# Reading a nanobody interface with Pcc1

The starting design is a 125-residue nanobody (VHH) set against the transcription factor Pcc1 from Methanomicrobiales, or possibly one domain of it.

Target: MSSETSDVHEAVFRFMPDEPRLIYAAVLPELEDIGRSSASLSLDEDGCLTLSITGEDVPALRAALNTYLRLVMIAEEMQEVILP

Starting nanobody: DVQLVESGGGLVNPGGSLRLSCAASGRTISSSAMGWFRQAPGKEREFVVAITSSGTTYDAVSLEGRFTISRDNAKNTVYLQINSLRPEDTAVYYCASADGDDLVAILFGDDPDYWGQGTLVTVSS

This is the structural model for those sequences.
């Protein structure tokens, strides 16, 4: 995702983990505005998650992306511990 | 060192489909995050899709799910399936690799470790 200067700085990704409802439940409570950025997460009928992040500037967007993708990765690791 | 070579580009009609390949050499990519990007004439390179070493895929919502990445670790290759082609999909398509499964480097689009030289897709109007 290249930087964009005409609007707010935004990143929107769609992804399909093995256990989308578990990832959603684990990550959603951790979403909140982080200073100069905000994030949202939604789950659709097909099991696809959409992560949307906005930031005041490119550094804020990058920091938020690192934070939330780490949360997703941790949630994926925990699904192996909780499920068969 | 590591070399990524894209292939499969060409001239296609609107509504058609095309499958691009990215063959890697010099290092196995089985533990790497891989991605596809594109650059239309006069525009900045933009993220299309990514895949982690575990197989989880990420795509740009604006592309409406028309682009699907897959990997074949035995062939050290990743693929891009493009469906329902439109004239605005005309671009040079680039493969990228990030060691250490560094998904952020791919998704943010400014820090992949390796880039291919690109393959041109032209959708006639």
């Amino acid at each position: 995702m290249s930087s964009e200067t005409s609007d707010v700085h935004e990143a929107v990704f769609r992804f399909m983990p093995d256990e989308p409802r578990l990832i959603y439940a684990a990550v959603l409570p951790e979403l909140e505005d982080i200073g100069r950025s905000s994030a949202s997460l939604s789950l659709d009928e097909d099991g696809c998650l959409t992560l949307s992040i906005t930031g005041e500037d490119v550094p804020a967007l990058r920091a938020a992306l690192n934070t939330y993708l780490r949360l997703v990765m941790i949630a994926e690791e925990m699904q192996e511990v909780i499920l068969p | 060192d590591v070399q990524l070579v894209e292939s499969g580009g060409g001239l296609v009609n609107p509504g058609g489909s095309l499958r691009l390949s990215c063959a890697a050499s010099g290092r196995t990519i089985s533990s790497s995050a891989m991605g596809w990007f594109r650059q239309a004439p006069g525009k900045e390179r933009e993220f299309v899709v990514a895949i982690t070493s575990s197989g989880t895929t990420y795509d740009a919502v604006s592309l409406e799910g028309r682009f699907t990445i897959s990997r074949d670790n035995a062939k050290n290759t990743v693929y891009l399936q493009i469906n329902s082609l439109r004239p605005e999909d005309t671009a040079v398509y680039y493969c990228a690799s990030a060691d250490g499964d560094d998904l952020v480097a791919i998704l943010f689009g400014d820090d992949p470790d390796y880039w291919g030289q690109g393959t041109l897709v032209t959708v006639s109007s």

Numbering runs sequentially along each chain, without an antibody scheme. The nanobody's CDR2 and framework lie along a target strand containing Phe13, Arg14 and Phe15. Its CDR3 loop sets Leu103, Val104, Leu107 and Phe108 against a helical face that includes the target's Leu65 and Leu69.

Every structure and every change in binding here comes from prediction, not measurement. Each variant is compared with the parent, the best design so far, and all substitutions are in the nanobody.

## The CDR2 and CDR3 contacts

What follows from changing tyrosine 58 to phenylalanine, glycine 109 to proline and aspartate 110 to asparagine? Tyr58 rests on the target's Phe15 and Leu69, Gly109 has no steady contact, and Asp110 forms a salt bridge with the target's Arg62.

The set is predicted to be tolerated, with little change. Phe58 keeps the ring contacts, while Pro109 and Asn110 stay clear. The nanobody's Asp111 takes over the bridge, which may offset the lost charge.

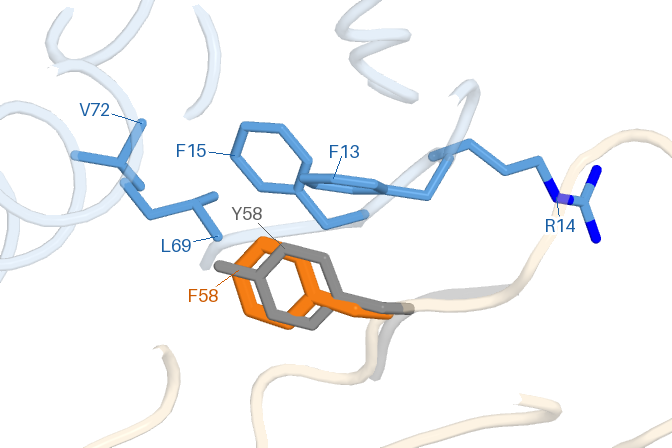
Tyrosine 58 to phenylalanine near the target's Phe15 and Leu69, with the old side chain gray, the new one orange and target residues blue. Only one of the repeated predictions is pictured each time, with dashes for its possible hydrogen bonds; the text goes by what most predictions agree on, which may be fewer bonds.

How does the design fare with threonine 56 to serine and valine 104 to glutamine? Thr56 hydrogen-bonds to the target's Glu76, and Val104 lies against the target's Asn66 and Leu69.

Predicted affinity decreases sharply, and no reliable binding arrangement emerges. Both substitutions remove branched, nonpolar surface, so either could loosen the fit.

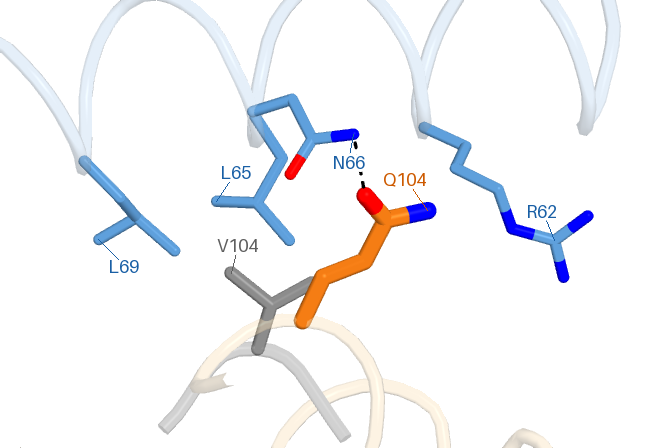
Valine 104 to glutamine beside the target's Leu65, Asn66 and Leu69.

What about serine 31 to aspartate in CDR1, with serine 54 to glycine and glycine 55 to arginine in CDR2? None of these positions touches the target steadily.

Predicted affinity is about unchanged, and the parent stays. The new residues find no partners either, probably explaining the indifference.

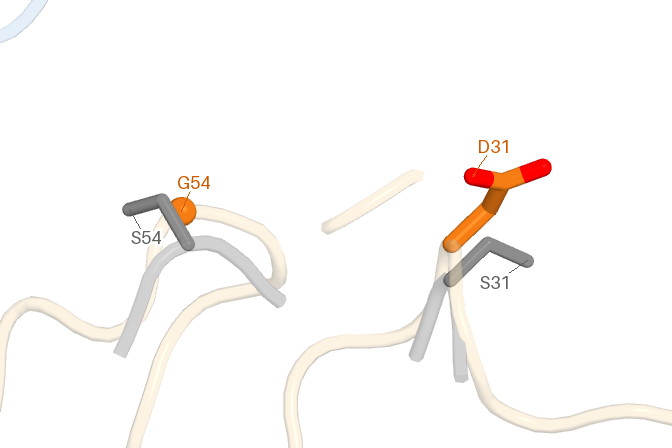
Serine 54 to glycine and serine 31 to aspartate, with no target residue close enough to draw.

What comes of leucine 103 to serine and phenylalanine 108 to tyrosine? Leu103 contacts the target's Leu69 and Met73, while Phe108 sits among the target's Val58, Leu61, Arg62 and Leu65.

This variant is a poorer predicted binder, and its placement is uncertain. Shrinking a leucine and adding a hydroxyl to the ring could each weaken hydrophobic packing.

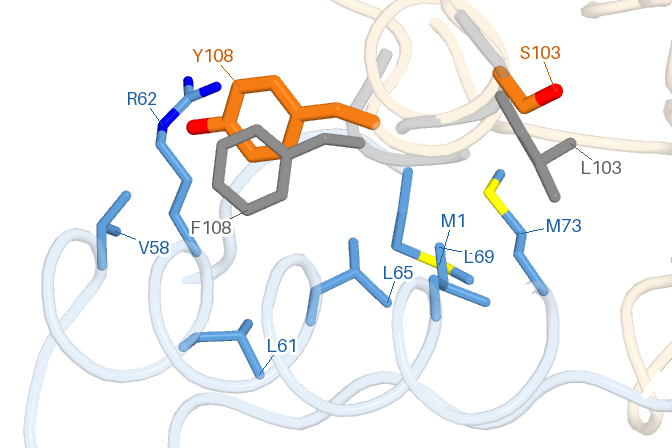
Phenylalanine 108 to tyrosine and leucine 103 to serine, overlaid on the parent's pose near the target's Leu65, Leu69 and Met73.

## Position 54 and its neighbours

What is the effect of serine 54 to arginine and glycine 100 to asparagine? Neither original residue has a steady partner on the target.

The pair is expected to enhance affinity, and this variant becomes the parent. Arg54 leans on the target's Glu77 and forms a salt bridge with its Glu80, while Asn100 makes no lasting contact. A long, positive side chain reaching an acidic patch is the likelier cause, although it is not tested alone.

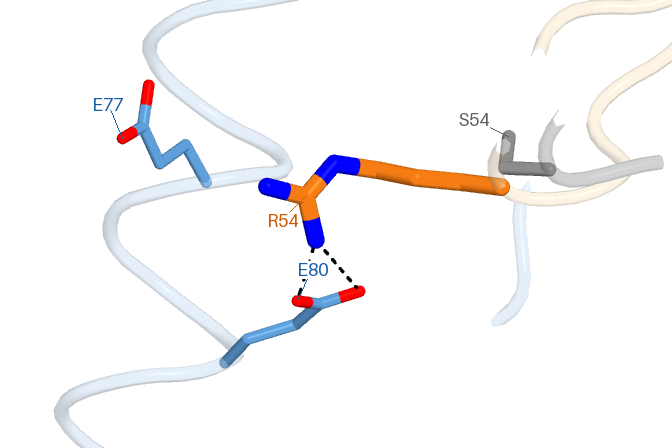
Serine 54 to arginine beside the target's Glu77 and Glu80.

Where do arginine 54 to asparagine, tyrosine 58 to leucine and aspartate 59 to arginine lead? Arg54 pairs with the target's Glu80, and Tyr58 covers its Phe15 and Leu69. Asp59 holds the target's Arg14 through a salt bridge and a backbone hydrogen bond.

The result is expected to be a much weaker binder, with no dependable pose. Losing both salt bridges and an aromatic ring, and putting arginine beside arginine, may all contribute.

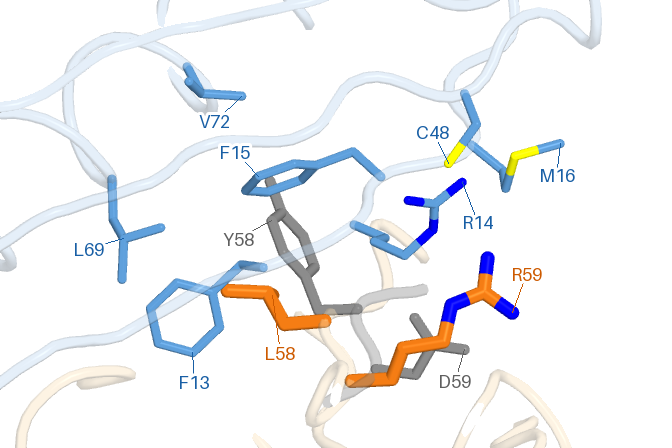
Tyrosine 58 to leucine and aspartate 59 to arginine near the target's Arg14, Phe15 and Leu69.

How do serine 32 to leucine, arginine 54 to glycine and glycine 55 to arginine compare with the parent? Of the original residues, only Arg54 engages the target, at Glu77 and Glu80.

Predicted affinity decreases. Leu32 and Gly54 touch nothing steadily, and Arg55 bridges to the target's Asp18. That pairing apparently does not make up for the lost one, suggesting that the position of the charge matters.

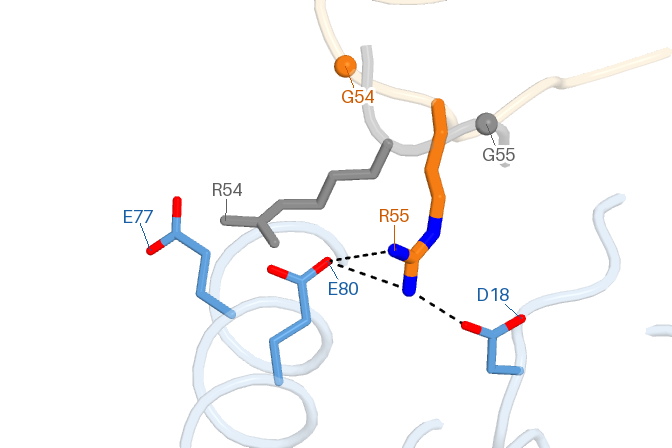
Arginine 54 to glycine and glycine 55 to arginine, with the target's Asp18, Glu77 and Glu80.

## CDR3 on the helical face

What does phenylalanine 108 to aspartate do by itself? The ring lies against the target's Leu61, Arg62 and Leu65.

This substitution is predicted to be damaging. Asp108 gains a salt bridge to the target's Arg62 but leaves both leucines, and the nanobody's Tyr58 and Leu103 lose the target's Leu69. Hydrophobic coverage seems worth more here than an extra charge pair.

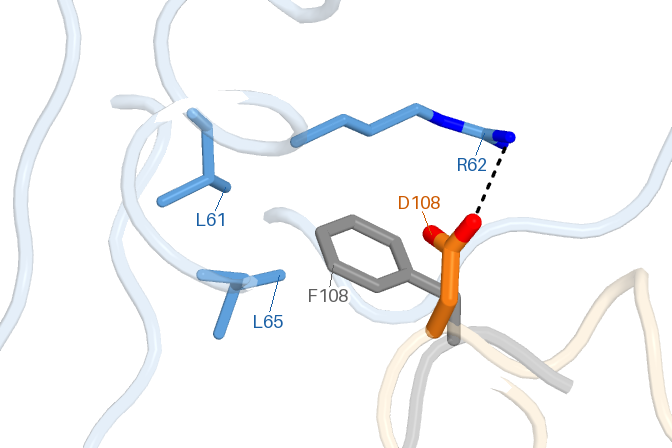
Phenylalanine 108 to aspartate beside the target's Leu61, Arg62 and Leu65.

What happens with leucine 103 to phenylalanine and aspartate 110 to proline? Leu103 meets the target's Leu69 and Met73, and Asp110 pairs with its Arg62.

The variant is a poorer predicted binder. Phe103 only grazes the leucine's partners, Pro110 makes no steady contact, and the nanobody's Tyr58 leaves the target's Leu69. New polar links, including nanobody Asp102 to target Arg70, apparently cannot compensate for looser packing and the lost bridge.

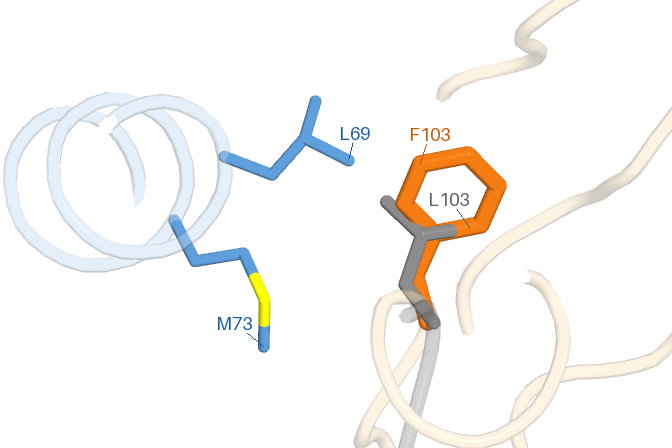
Leucine 103 to phenylalanine beside the target's Leu69 and Met73.

And if aspartate 59 to arginine and aspartate 101 to asparagine accompany phenylalanine 108 to aspartate? Asp59 pairs with the target's Arg14, Asp101 brushes its Met73, and Phe108 covers its Leu61, Arg62 and Leu65.

Together they are expected to reduce affinity. Arg59 keeps the backbone bond but brings like charge close to the target's Arg14, and Asn101 remains marginal. Asp108 again bridges to the target's Arg62 while coverage of its Leu69 thins. Since Asp108 is unfavorable alone, the cost of Arg59 is unclear.

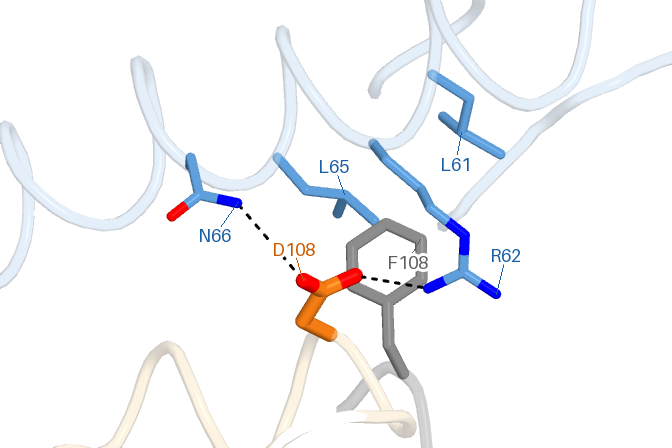
Phenylalanine 108 to aspartate near the target's Leu61, Arg62, Leu65 and Asn66.

## The strand and the adjoining helix

What results from threonine 56 to methionine, tyrosine 58 to aspartate and proline 112 to isoleucine? Thr56 touches the target's Phe15 and hydrogen-bonds to its Glu76, Tyr58 rests on its Phe15 and Leu69, and Pro112 has no steady contact.

This variant is a better predicted binder and becomes the parent. The pose shifts, and Met56 nestles among the target's Phe13, Phe15, Leu69 and Val72. Asp58 hydrogen-bonds to the backbone of the target's Val12, while Ile112 stays clear. The backbone bond to the target's Arg14 passes from nanobody Asp59 to Thr57, and the target's Phe13 trades nanobody Phe47 for Leu103. Methionine plausibly takes over the tyrosine's hydrophobic role, freeing position 58 for a polar one, though no substitution is isolated.

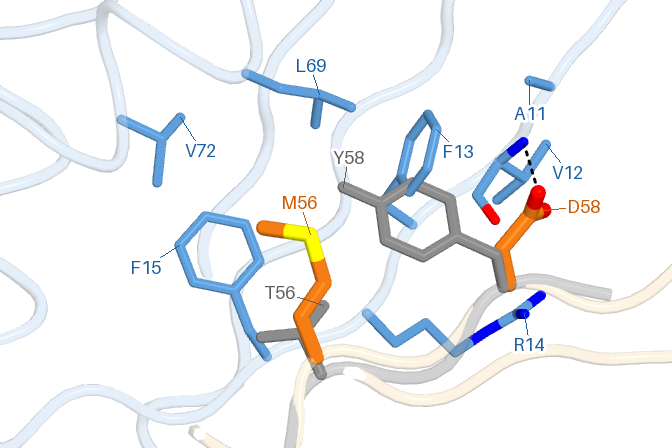
Threonine 56 to methionine and tyrosine 58 to aspartate near the target's Val12, Phe13, Phe15 and Leu69, with the old binder overlaid on the new pose.

How does this parent respond to aspartate 58 to arginine, leucine 107 to asparagine and aspartate 110 to leucine? Asp58 bonds to the target's Val12 backbone, Leu107 contacts its Phe13 and Leu65, and Asp110 pairs with its Arg62.

Predicted affinity decreases steeply, and the nanobody cannot be placed reliably. A hydrogen-bond acceptor, a hydrophobic side chain and a salt bridge are removed together, so any could be responsible.

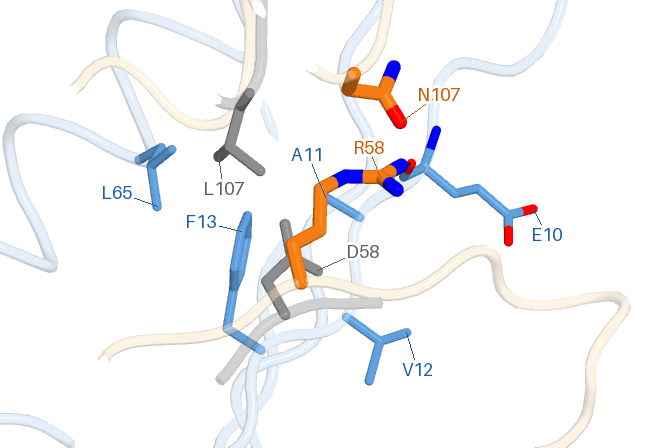
Aspartate 58 to arginine and leucine 107 to asparagine near the target's Val12, Phe13 and Leu65.

What should be expected from methionine 56 to glutamate, leucine 107 to isoleucine and aspartate 110 to tryptophan? Met56 occupies the target's hydrophobic patch around Phe15, Leu107 touches its Phe13 and Leu65, and Asp110 bridges to its Arg62.

The combination is predicted to be severely damaging, leaving no trustworthy pose. A carboxylate would suit that greasy patch poorly, though the reshaped position 107 and lost bridge may also matter.

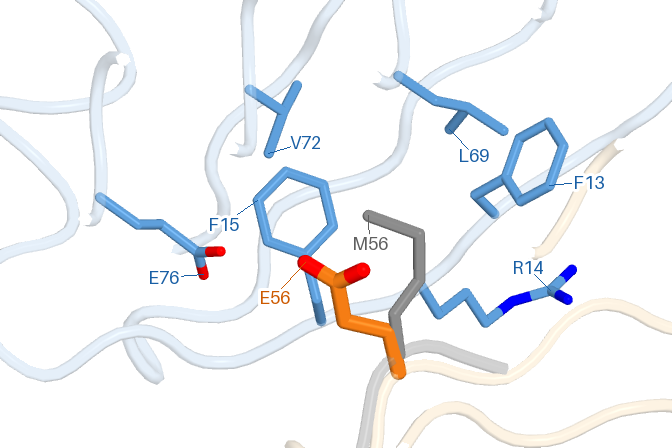
Methionine 56 to glutamate, overlaid on the parent's pose near the target's Phe13, Phe15, Leu69 and Val72.

What of leucine 103 to isoleucine, phenylalanine 108 to arginine and aspartate 110 to isoleucine? Leu103 lies on the target's Phe13 and Leu69, Phe108 spans its Val58, Leu61, Arg62 and Leu65, and Asp110 pairs with that arginine.

This is a far poorer predicted binder, with an unresolved position. Arg108 would bring positive charge toward the target's Arg62 just as the balancing aspartate disappears, which is one plausible explanation.

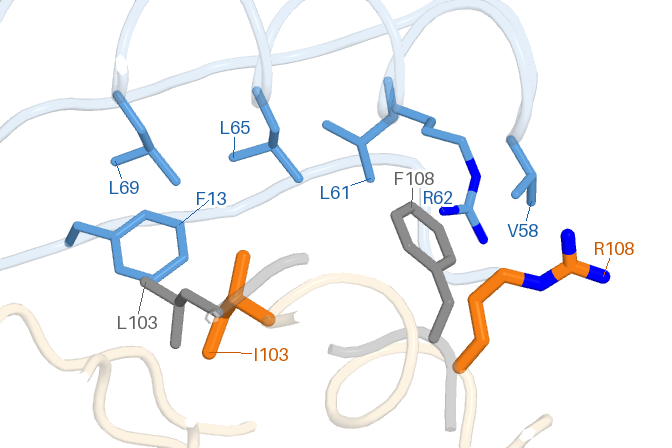
Phenylalanine 108 to arginine and leucine 103 to isoleucine near the target's Phe13, Arg62, Leu65 and Leu69.

## The polar rim

What do arginine 54 to tyrosine and aspartate 110 to asparagine bring? Arg54 touches the target's Glu76 and bridges to its Glu80, while Asp110 bridges to its Arg62.

They are expected to reduce affinity greatly, and no convincing pose is found. Both bridges lose their charged nanobody partner. Asn110 is tolerated in the first variant, which points toward position 54, but that comparison involves a different pose and help from the nanobody's Asp111.

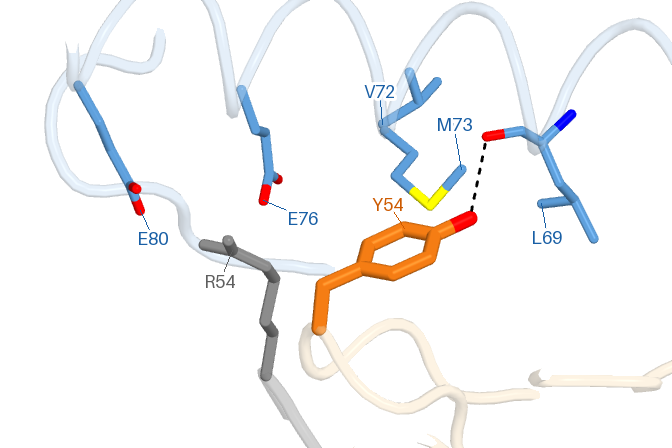
Arginine 54 to tyrosine near the target's Met73, Glu76 and Glu80.

What does serine 53 to arginine do alone? Ser53 has no steady contact with the target.

The variant is expected to be a stronger binder and becomes the parent. Arg53 has no steady partner either, so contacts do not explain the gain. Longer-range attraction to the target's acidic residues is one possibility.

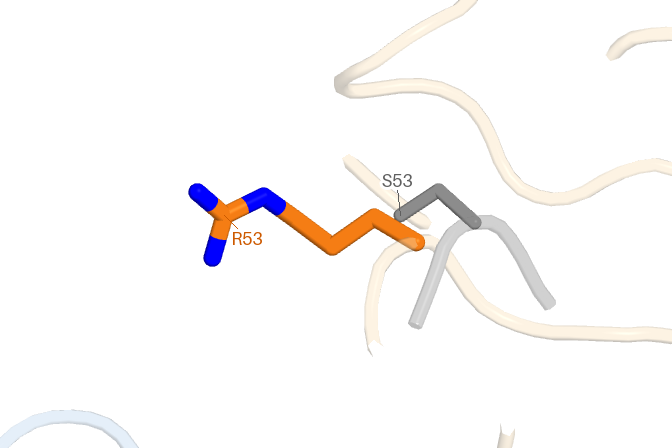
Serine 53 to arginine, with no target residue near enough to draw.

What follows from aspartate 58 to tyrosine and alanine 105 to serine? Asp58 now hydrogen-bonds to the backbone of the target's Met1 and Val12 and touches its Phe13, while Ala105 has no steady contact.

Predicted affinity decreases greatly. The pose shifts, Tyr58 settles on the target's Phe15, and Ser105 stays clear. The nanobody's Met56 moves from the target's Phe13 and Leu69 toward its Pro17 and Glu76, and nanobody Thr57 loses its backbone bond. Tyrosine sits comfortably alongside the original Thr56, so it probably competes with methionine for the same patch.

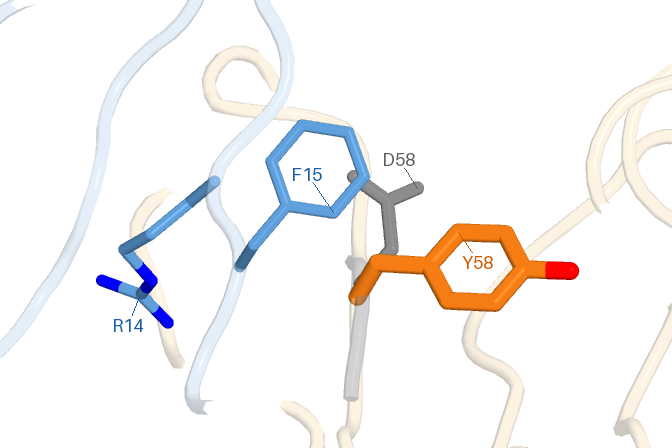
Aspartate 58 to tyrosine near the target's Arg14 and Phe15, with the old binder overlaid on the new pose.

## What Pcc1 asks of a binder

The best design carries Arg53, Arg54, Met56, Asp58, Asn100 and Ile112. It is a far better predicted binder than the start, although its modelled interface is only moderately confident.

Final nanobody: DVQLVESGGGLVNPGGSLRLSCAASGRTISSSAMGWFRQAPGKEREFVVAITRRGMTDDAVSLEGRFTISRDNAKNTVYLQINSLRPEDTAVYYCASADNDDLVAILFGDDIDYWGQGTLVTVSS

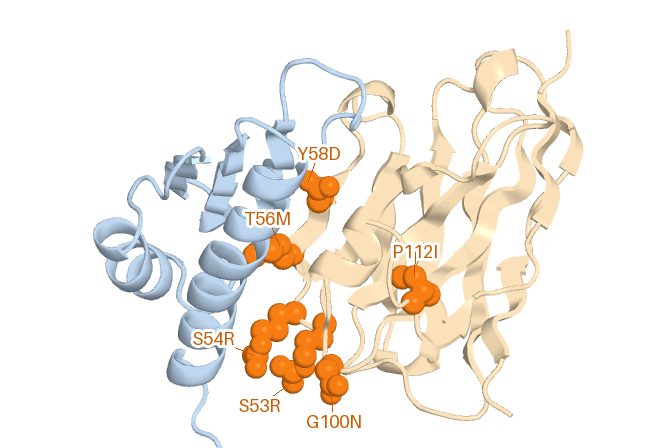
The final complex, with the target pale blue, the binder pale orange and side chains that differ from the start as orange spheres.

The predictions favor a hydrophobic center. The nanobody's Met56 covers the target's Phe13, Phe15, Leu69 and Val72, and its Leu103, Val104, Leu107 and Phe108 extend that coverage from the target's Phe13 across to Leu65. Beside Met56, they favor a small hydrogen-bond acceptor, Asp58, facing the target's backbone, with nanobody Thr57 pairing backbone to backbone with the target's Arg14.

At the rim they favor complementary charges: nanobody Arg54 for the target's Glu80, Asp59 for its Arg14, and an acid at or beside position 110 for its Arg62. The nanobody's Arg53 is also favored, for unclear reasons.

They disfavor aspartate at 108 and, less certainly because substitutions come in groups, other polar residues in the hydrophobic center, positive charge facing the target's arginines, loss of Arg54, and a bulky ring at 58 alongside Met56.